The target was the beta subunit of translation initiation factor 2 from Thermoprotei, part of the factor that brings initiator tRNA to the ribosome. Its site consisted mostly of loops, combining charged stretches with a cysteine-bearing patch.

Target sequence: MSSEKEYVEMLDRLYSKLPEKGRKEGTQSLPNMIILNIGNTTIIRNFAEYCDRIRREDKICMKYLLKELAAPGNVDDKGELVIQGKFSSQVINTLMERFLKAYVECSTCKSLDTILKKEKKSWYIVCLACGAQTPVKPL

Starting antibody Fv: VH: QVQLKESGPGLVAPSQSLSITCTVSGFSLTSYGVHWVRQPPGKGLEWLGVIQLKGNTKYNSALMSRLSINRDNSKSQVFLKLNSLQTDDTAIYYCARGGVNNPVVLAYWGQGTLVTVSA VL: DIQMTQSPASLSASVGETVTITCRASENVLKWLAWYQHKQGKSPQLLVYNADKLAEGVPSRFSGSGSGTQFSLKINSLQPEDFGSYYCQHTKGYPLTFGGGTKLEIK

The two are predicted to dock like this:
Amino acid sequence: MSSEKEYVEMLDRLYSKLPEKGRKEGTQSLPNMIILNIGNTTIIRNFAEYCDRIRREDKICMKYLLKELAAPGNVDDKGELVIQGKFSSQVINTLMERFLKAYVECSTCKSLDTILKKEKKSWYIVCLACGAQTPVKPL
Amino acid sequence: QVQLKESGPGLVAPSQSLSITCTVSGFSLTSYGVHWVRQPPGKGLEWLGVIQLKGNTKYNSALMSRLSINRDNSKSQVFLKLNSLQTDDTAIYYCARGGVNNPVVLAYWGQGTLVTVSA
Amino acid sequence: DIQMTQSPASLSASVGETVTITCRASENVLKWLAWYQHKQGKSPQLLVYNADKLAEGVPSRFSGSGSGTQFSLKINSLQPEDFGSYYCQHTKGYPLTFGGGTKLEIK
């Protein structure tokens, strides 16, 4: 077997691990957040779209993020989150990944296709893929 | 290649039970749930239920007293059972699977099987 | 349960025309809505998911819009293969429910 064949097989394994572009079956993926710093303000331009993709109200996502940043902010009419303070995209992305793990991802099957169920003072993640219900701390 | 195929009895008498088998290929039933949908003649689509990847089920509220969904993971088969048949249960029955990371959006469908409930 | 109301129930149009089909949810479903095309003798086919995301392989003349309780499917420049029935479905959570359907016929 030539080294060319080994190289081709390595490329096939690498490409099989890459996300497929443009799946036709209704595949859901998270958009990259569009984060801008303007003066002493951080803006996430597609914040509402990002929250919609994970089936969460933007005010829930915002409450988590602003609490972790210890900063004031609000979602405007265009669905952009405007945060007082200058924060790097790395910080914002890290905190939203923590939010996904804590309030979105099913701990049983790791699906992100979940809903948040609120019952008075109790909150639960309900998985639409496997049906698991996981209690979480109210925000 | 994801495929689903329904196999049913064709004709069934009223008051009897309907059993339909959905045979799947190209995915594991432990990784994806399977939905059932029907369409009565001249009417719209009606969602019947789902068996989720852990084997638990959800049903159409109006039919849940007569309806059960089961599976055999080793045979890649999902079974729909509808008891106490009436003539208005005549329909084309479909099984369907959700998209990747989107279990409630029915991206893959079987060809359907007609079941007629008639004396 | 969430009820989906679809209008019109039927629609006649000519090839080349633009049509709009609407769907109303009985409660807020945010962007969680799908559209399907169903031709007689065929299986249903996913057209749109998450209100405005076109499924792979679906022609760009199809577009979805809306959020909350009001949604639309628009078909620009109708083609002969577009005639058939169209269904909306909320995807907020179980149980899932379909709209009553819209039959699109050639004029």

All structures and binding outcomes here were computed, not measured. Numbering is sequential along each chain rather than following an antibody scheme. Binder residues are marked VH or VL, and unmarked residues belong to the target.

Initially, CDR-H2 lay against Leu128, Ala129 and Cys130, while CDR-H3 spanned from that patch to the loop around Glu25. VL met the same loop, Leu128 and the charged region from Glu49 to Arg55. Each step was made on the best design so far, the incumbent, and compared with it.

## Step 1: VH position 104

For the VH Val104Gly variant, the interface with the target was predicted to bind far worse. The valine in CDR-H3 had rested against Leu128. Glycine has no side chain and frees the backbone, so it may have both uncovered the leucine and loosened the loop. The variant could not be placed reliably on the target, leaving its contacts unknown. The starting design remained the incumbent.

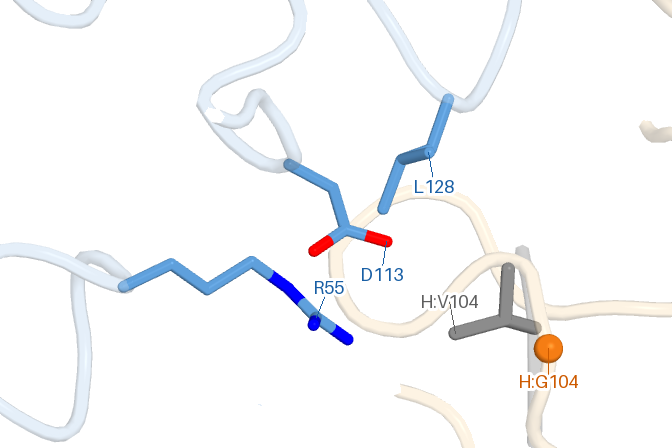
VH Val104Gly laid onto the earlier pose, with the old side chain gray, the new one orange, and target Arg55, Asp113 and Leu128 blue. Here and below, any dashes link polar atoms that lie close in one sampled model; a bond that most other predictions lack is treated as absent in the text.

## Step 2: VL position 30

With VL Leu30Arg, the direction of predicted binding was upward. The leucine in CDR-L1 had made no lasting contact, whereas arginine formed a salt bridge with Asp52. Pairing a long, positive side chain with a nearby carboxylate probably explained the gain. This variant became the incumbent.

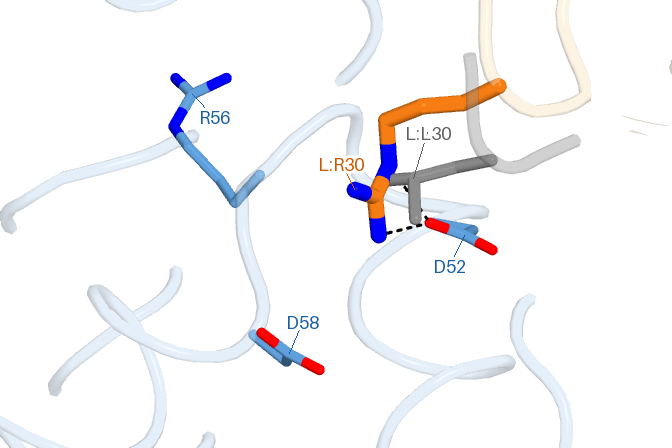
VL Leu30Arg with target Asp52, Arg56 and Asp58.

## Step 3: VH position 31

The computed verdict on VH Ser31Asp was that binding held about steady. Neither residue at this CDR-H1 position engaged the target consistently. Elsewhere, hydrogen bonds from VH Asn102 and VL Tyr49 to the target backbone disappeared, as did a close approach between the positive charges of VL Lys53 and target Arg53. These effects may have been small or offsetting. The change was not kept.

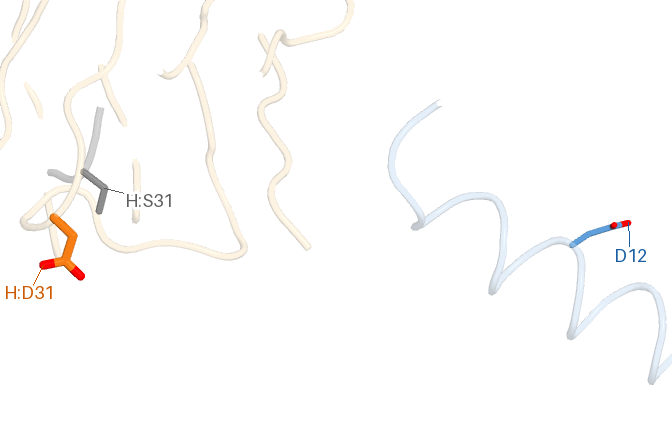
VH Ser31Asp with target Asp12.

## Step 4: VH 31 and 99, VL 30

The variant with VH Ser31Ile, VH Gly99Tyr and VL Arg30Ala was predicted to bind worse. In a shifted pose, the isoleucine met Tyr15 and the new tyrosine lay against Gly26. Alanine, however, could not maintain the salt bridge to Asp52, and VL Trp32 lost its hydrogen bond to that residue's backbone. Losing the arginine was a plausible cause given step 2, though it was not isolated here. The incumbent stayed.

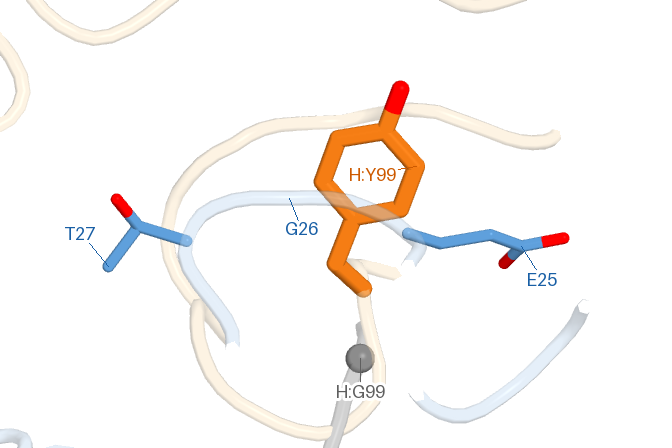
VH Gly99Tyr with target Glu25, Gly26 and Thr27.

## Step 5: VH 32 and 53, VL 91

With VH Tyr32Glu, VH Leu53Gly and VL Thr91Asn, predicted binding went sharply downward. The CDR-H2 leucine had covered Ala129 and Cys130, which glycine only grazed. The pose moved, and VH Asn56 lost its hydrogen bond to the Cys130 backbone. The new glutamate found no partner where tyrosine had brushed Glu20, while VL Asn91 added a hydrogen bond to Arg55. Lost nonpolar packing may have outweighed that addition. All three changes were dropped.

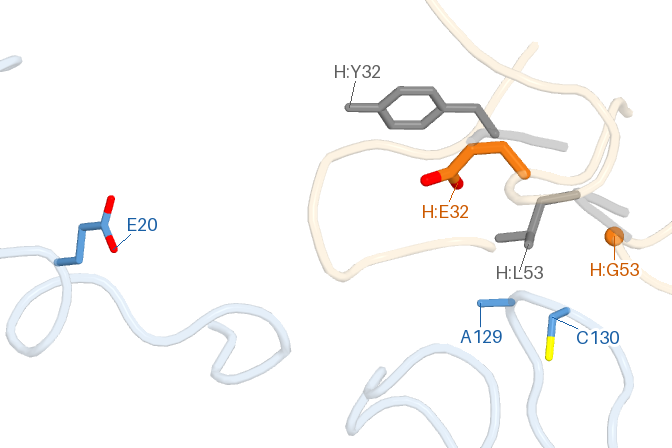
VH Leu53Gly and VH Tyr32Glu with target Glu20, Ala129 and Cys130.

## Step 6: VH 54, VL 30 and 55

The verdict on VH Lys54Ile, VL Arg30Lys and VL Ala55Arg was that modelled binding worsened. VL Lys30 preserved the positive charge but only skimmed Asp52, Arg56 and Glu57, suggesting that arginine's reach and forked tip mattered too. VH Ile54 kept contact with Cys130 but not Thr108, and VL Arg55, like the alanine before it, had no regular partner. The pose also shifted, drawing VH Ala107 and VH Tyr108 out of their packing with Glu25, so blame could not be assigned to one change. The incumbent stood.

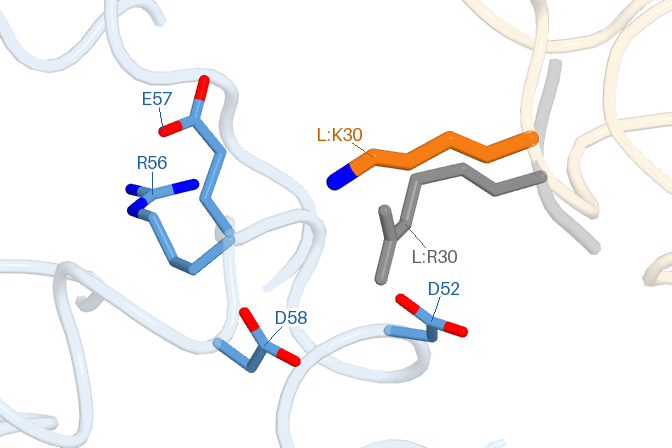
VL Arg30Lys with target Asp52, Arg56, Glu57 and Asp58.

## Step 7: VH 52 and 56

For the variant with VH Gln52Met and VH Asn56Ile, the interface was predicted to bind better. The original CDR-H2 amides had hydrogen-bonded to the backbone at Leu128 and Cys130. Methionine instead lay across Ala129, Cys130 and Gly131, with isoleucine also against Gly131. Exposed hydrogen bonds compete with water, so covering these small residues with nonpolar groups may have been worth more. Both changes entered the incumbent, sharing the credit.

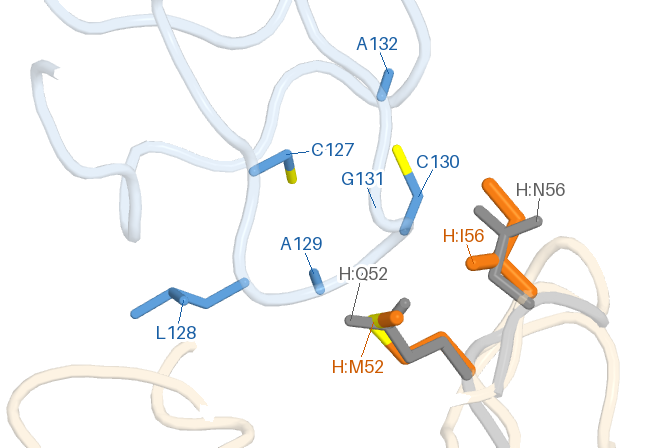
VH Gln52Met and VH Asn56Ile with the target segment from Cys127 to Ala132.

## Step 8: VH 101 and 108, VL 94

Under VH Asn101Gln, VH Tyr108Ile and VL Tyr94Trp, predicted binding moved steeply downward. VH Tyr108 had both leaned on Glu25 and hydrogen-bonded to it; isoleucine did neither. In CDR-L3, tryptophan still touched Leu128 but lost the tyrosine's hydrogen bond to its backbone. VH Gln101 made only glancing contacts, as asparagine had. Removal of the tyrosine hydroxyls offered a plausible, unseparated explanation. Nothing was carried forward.

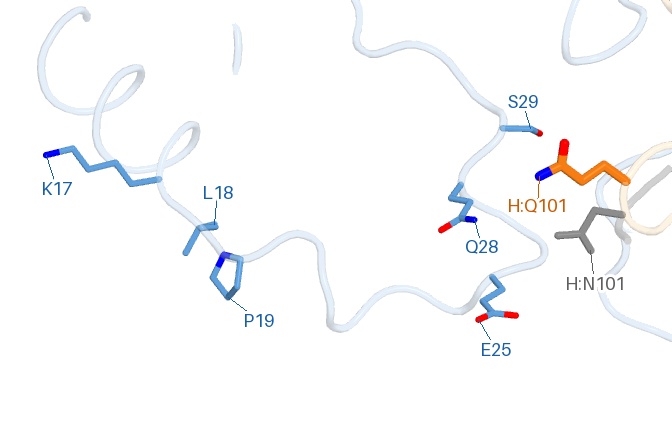
VH Asn101Gln with target residues including Glu25, Gln28 and Ser29.

## Step 9: VH 53 and 103, VL 32

The computed verdict on VH Leu53Ile, VH Pro103Lys and VL Trp32Asn was improved binding. Isoleucine kept the leucine's contacts and also reached Cys109. Lysine retained the packing against Asp113, Leu128 and Ala129 and added a hydrogen bond from its backbone to Asp113, presumably through the amide hydrogen that proline lacks. Asparagine hydrogen-bonded to Arg55, where tryptophan had simply rested.

The pose shifted as well. The backbones of VH Val100 and VH Asn101 now bonded to Glu25, while VH Tyr108 gave up its bond to it. A better-seated CDR-H3 may have contributed, but the gain belonged to the set, and all three changes joined the incumbent.

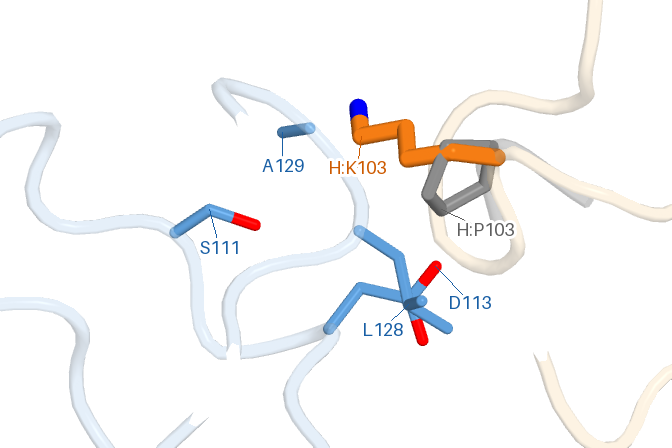
VH Pro103Lys, with the old binder laid onto the new pose, beside target Ser111, Asp113, Leu128 and Ala129.

## Step 10: VH 107, VL 94

The variant with VH Ala107Glu and VL Tyr94Arg was predicted to bind far worse. Glutamate lost the alanine's contact with Lys24, whereas arginine reproduced the tyrosine's types of contact with Leu128. The pose moved, and the bonds from VH Val100 and VH Asn101 to Glu25 vanished. The new charges may have been hard to accommodate, unsettling CDR-H3. Neither was kept.

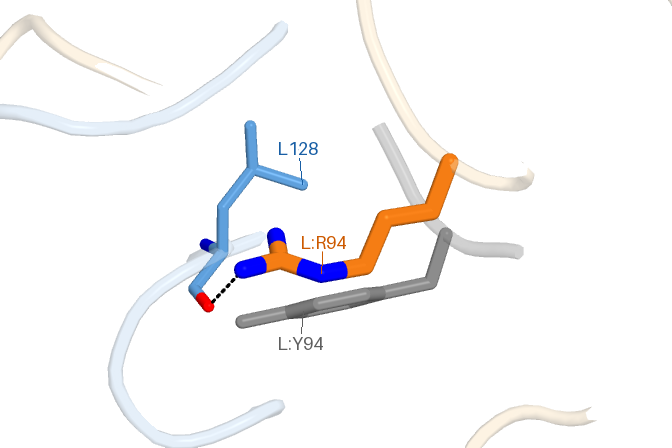
VL Tyr94Arg with target Leu128.

## Step 11: VL 32 and 94

With VL Asn32Thr and VL Tyr94Glu, the direction of modelled binding was strongly downward. The shorter threonine lost the hydrogen bond to Arg55. Glutamate scarcely reached Leu128, giving up both the packing and the bond to its backbone; a carboxylate is generally a poor replacement for an aromatic ring beside leucine. Either loss could have mattered, and the incumbent was retained.

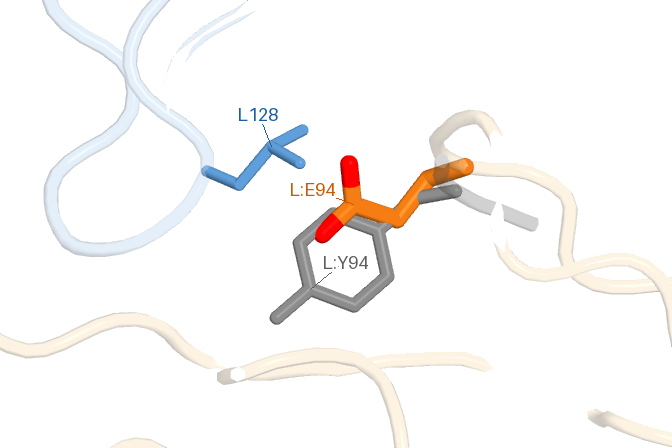
VL Tyr94Glu with target Leu128.

## Step 12: VH 56 and 102, VL 56

The verdict on VH Ile56Val, VH Asn102Ser and VL Glu56Gln was roughly steady predicted binding. Valine only brushed Cys130 and Gly131. Serine kept a hydrogen bond to Arg55 but lost the asparagine's contacts with Glu25, and glutamine let go of Lys24. The contacts did not explain why these losses cost so little. The changes were not adopted.

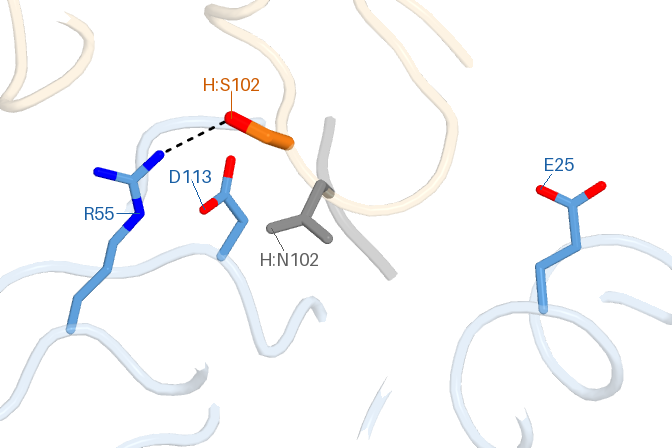
VH Asn102Ser with target Glu25, Arg55 and Asp113.

## Step 13: VH 102, VL 32 and 49

For the variant with VH Asn102Asp, VL Asn32Lys and VL Tyr49Phe, the interface was predicted to bind worse. Aspartate formed a salt bridge with Arg55 but left Glu25 and sat near the negative Asp113. Lysine bonded to the Arg53 backbone but brought its positive charge close to Arg55. In the framework, phenylalanine lost the tyrosine's packing with Glu25 and its hydrogen bond to the Gly26 backbone. Repulsion and the missing hydroxyl may together have outweighed the gains. The incumbent held.

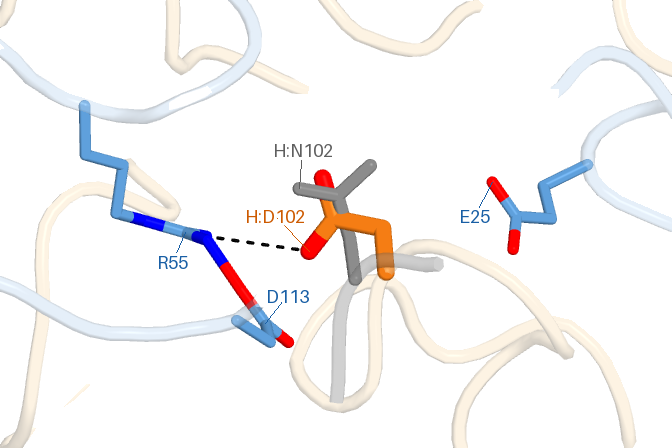
VH Asn102Asp with target Glu25, Arg55 and Asp113.

## Step 14: VH position 56

With VH Ile56Phe, predicted binding moved in neither direction to any clear degree. Isoleucine had sat against Gly131, while the larger ring merely grazed Cys130. Together with the valine in step 12, this suggested a position tolerant of different nonpolar shapes. Isoleucine stayed.

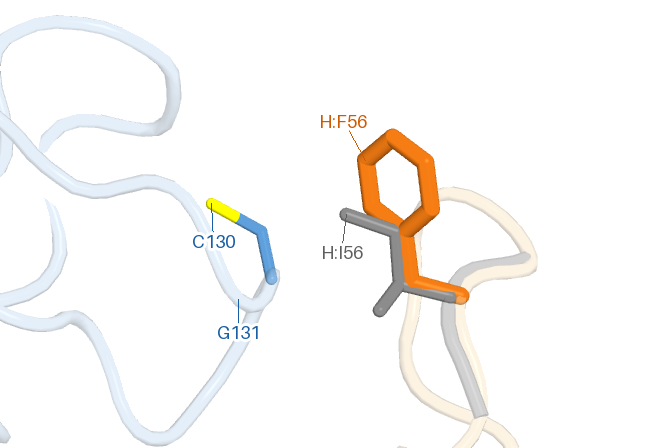
VH Ile56Phe with target Cys130 and Gly131.

## The final design and what the predictions favored

The best design was the incumbent from step 9, carrying VH Gln52Met, Leu53Ile, Asn56Ile and Pro103Lys, with VL Leu30Arg and Trp32Asn. It was predicted to bind far better than the start, with a confidently modelled interface.

Final sequence: VH: QVQLKESGPGLVAPSQSLSITCTVSGFSLTSYGVHWVRQPPGKGLEWLGVIMIKGITKYNSALMSRLSINRDNSKSQVFLKLNSLQTDDTAIYYCARGGVNNKVVLAYWGQGTLVTVSA VL: DIQMTQSPASLSASVGETVTITCRASENVRKNLAWYQHKQGKSPQLLVYNADKLAEGVPSRFSGSGSGTQFSLKINSLQPEDFGSYYCQHTKGYPLTFGGGTKLEIK

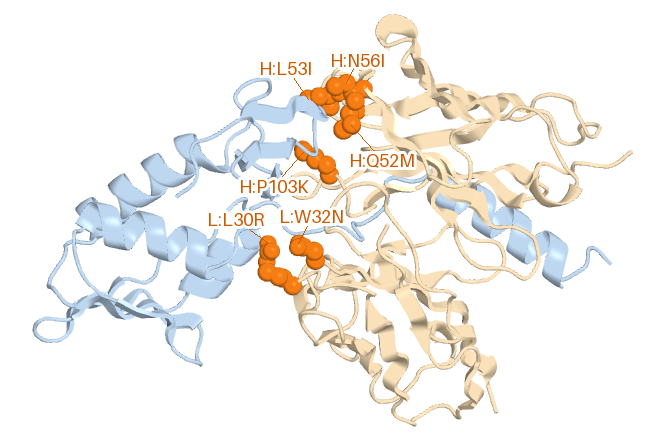
The whole final complex, with the target pale blue, the binder pale orange and side chains differing from the start as orange spheres.

The predictions favored nonpolar cover from Leu128 to Gly131: methionine at VH 52, a branched aliphatic residue at VH 53 and valine at VH 104, with more freedom at VH 56. They also favored tyrosine at VL 94, combining packing with a hydrogen bond. Every variant replacing it fared far worse, although each carried other changes.

Around Asp52 and Arg55, they favored arginine at VL 30, which first paired with Asp52 and finally bonded to the Arg55 backbone, and neutral hydrogen-bonding side chains such as asparagine at VL 32 and VH 102. The preferred pose also offered the CDR-H3 backbone to Glu25 and Asp113, with VH Ala107, VH Tyr108 and VL Tyr49 along Lys24 to Gly26. The things to avoid, judged mostly from combined changes, were glycine at packing positions, loss of the interface tyrosines, and new charges beside like charges on the target.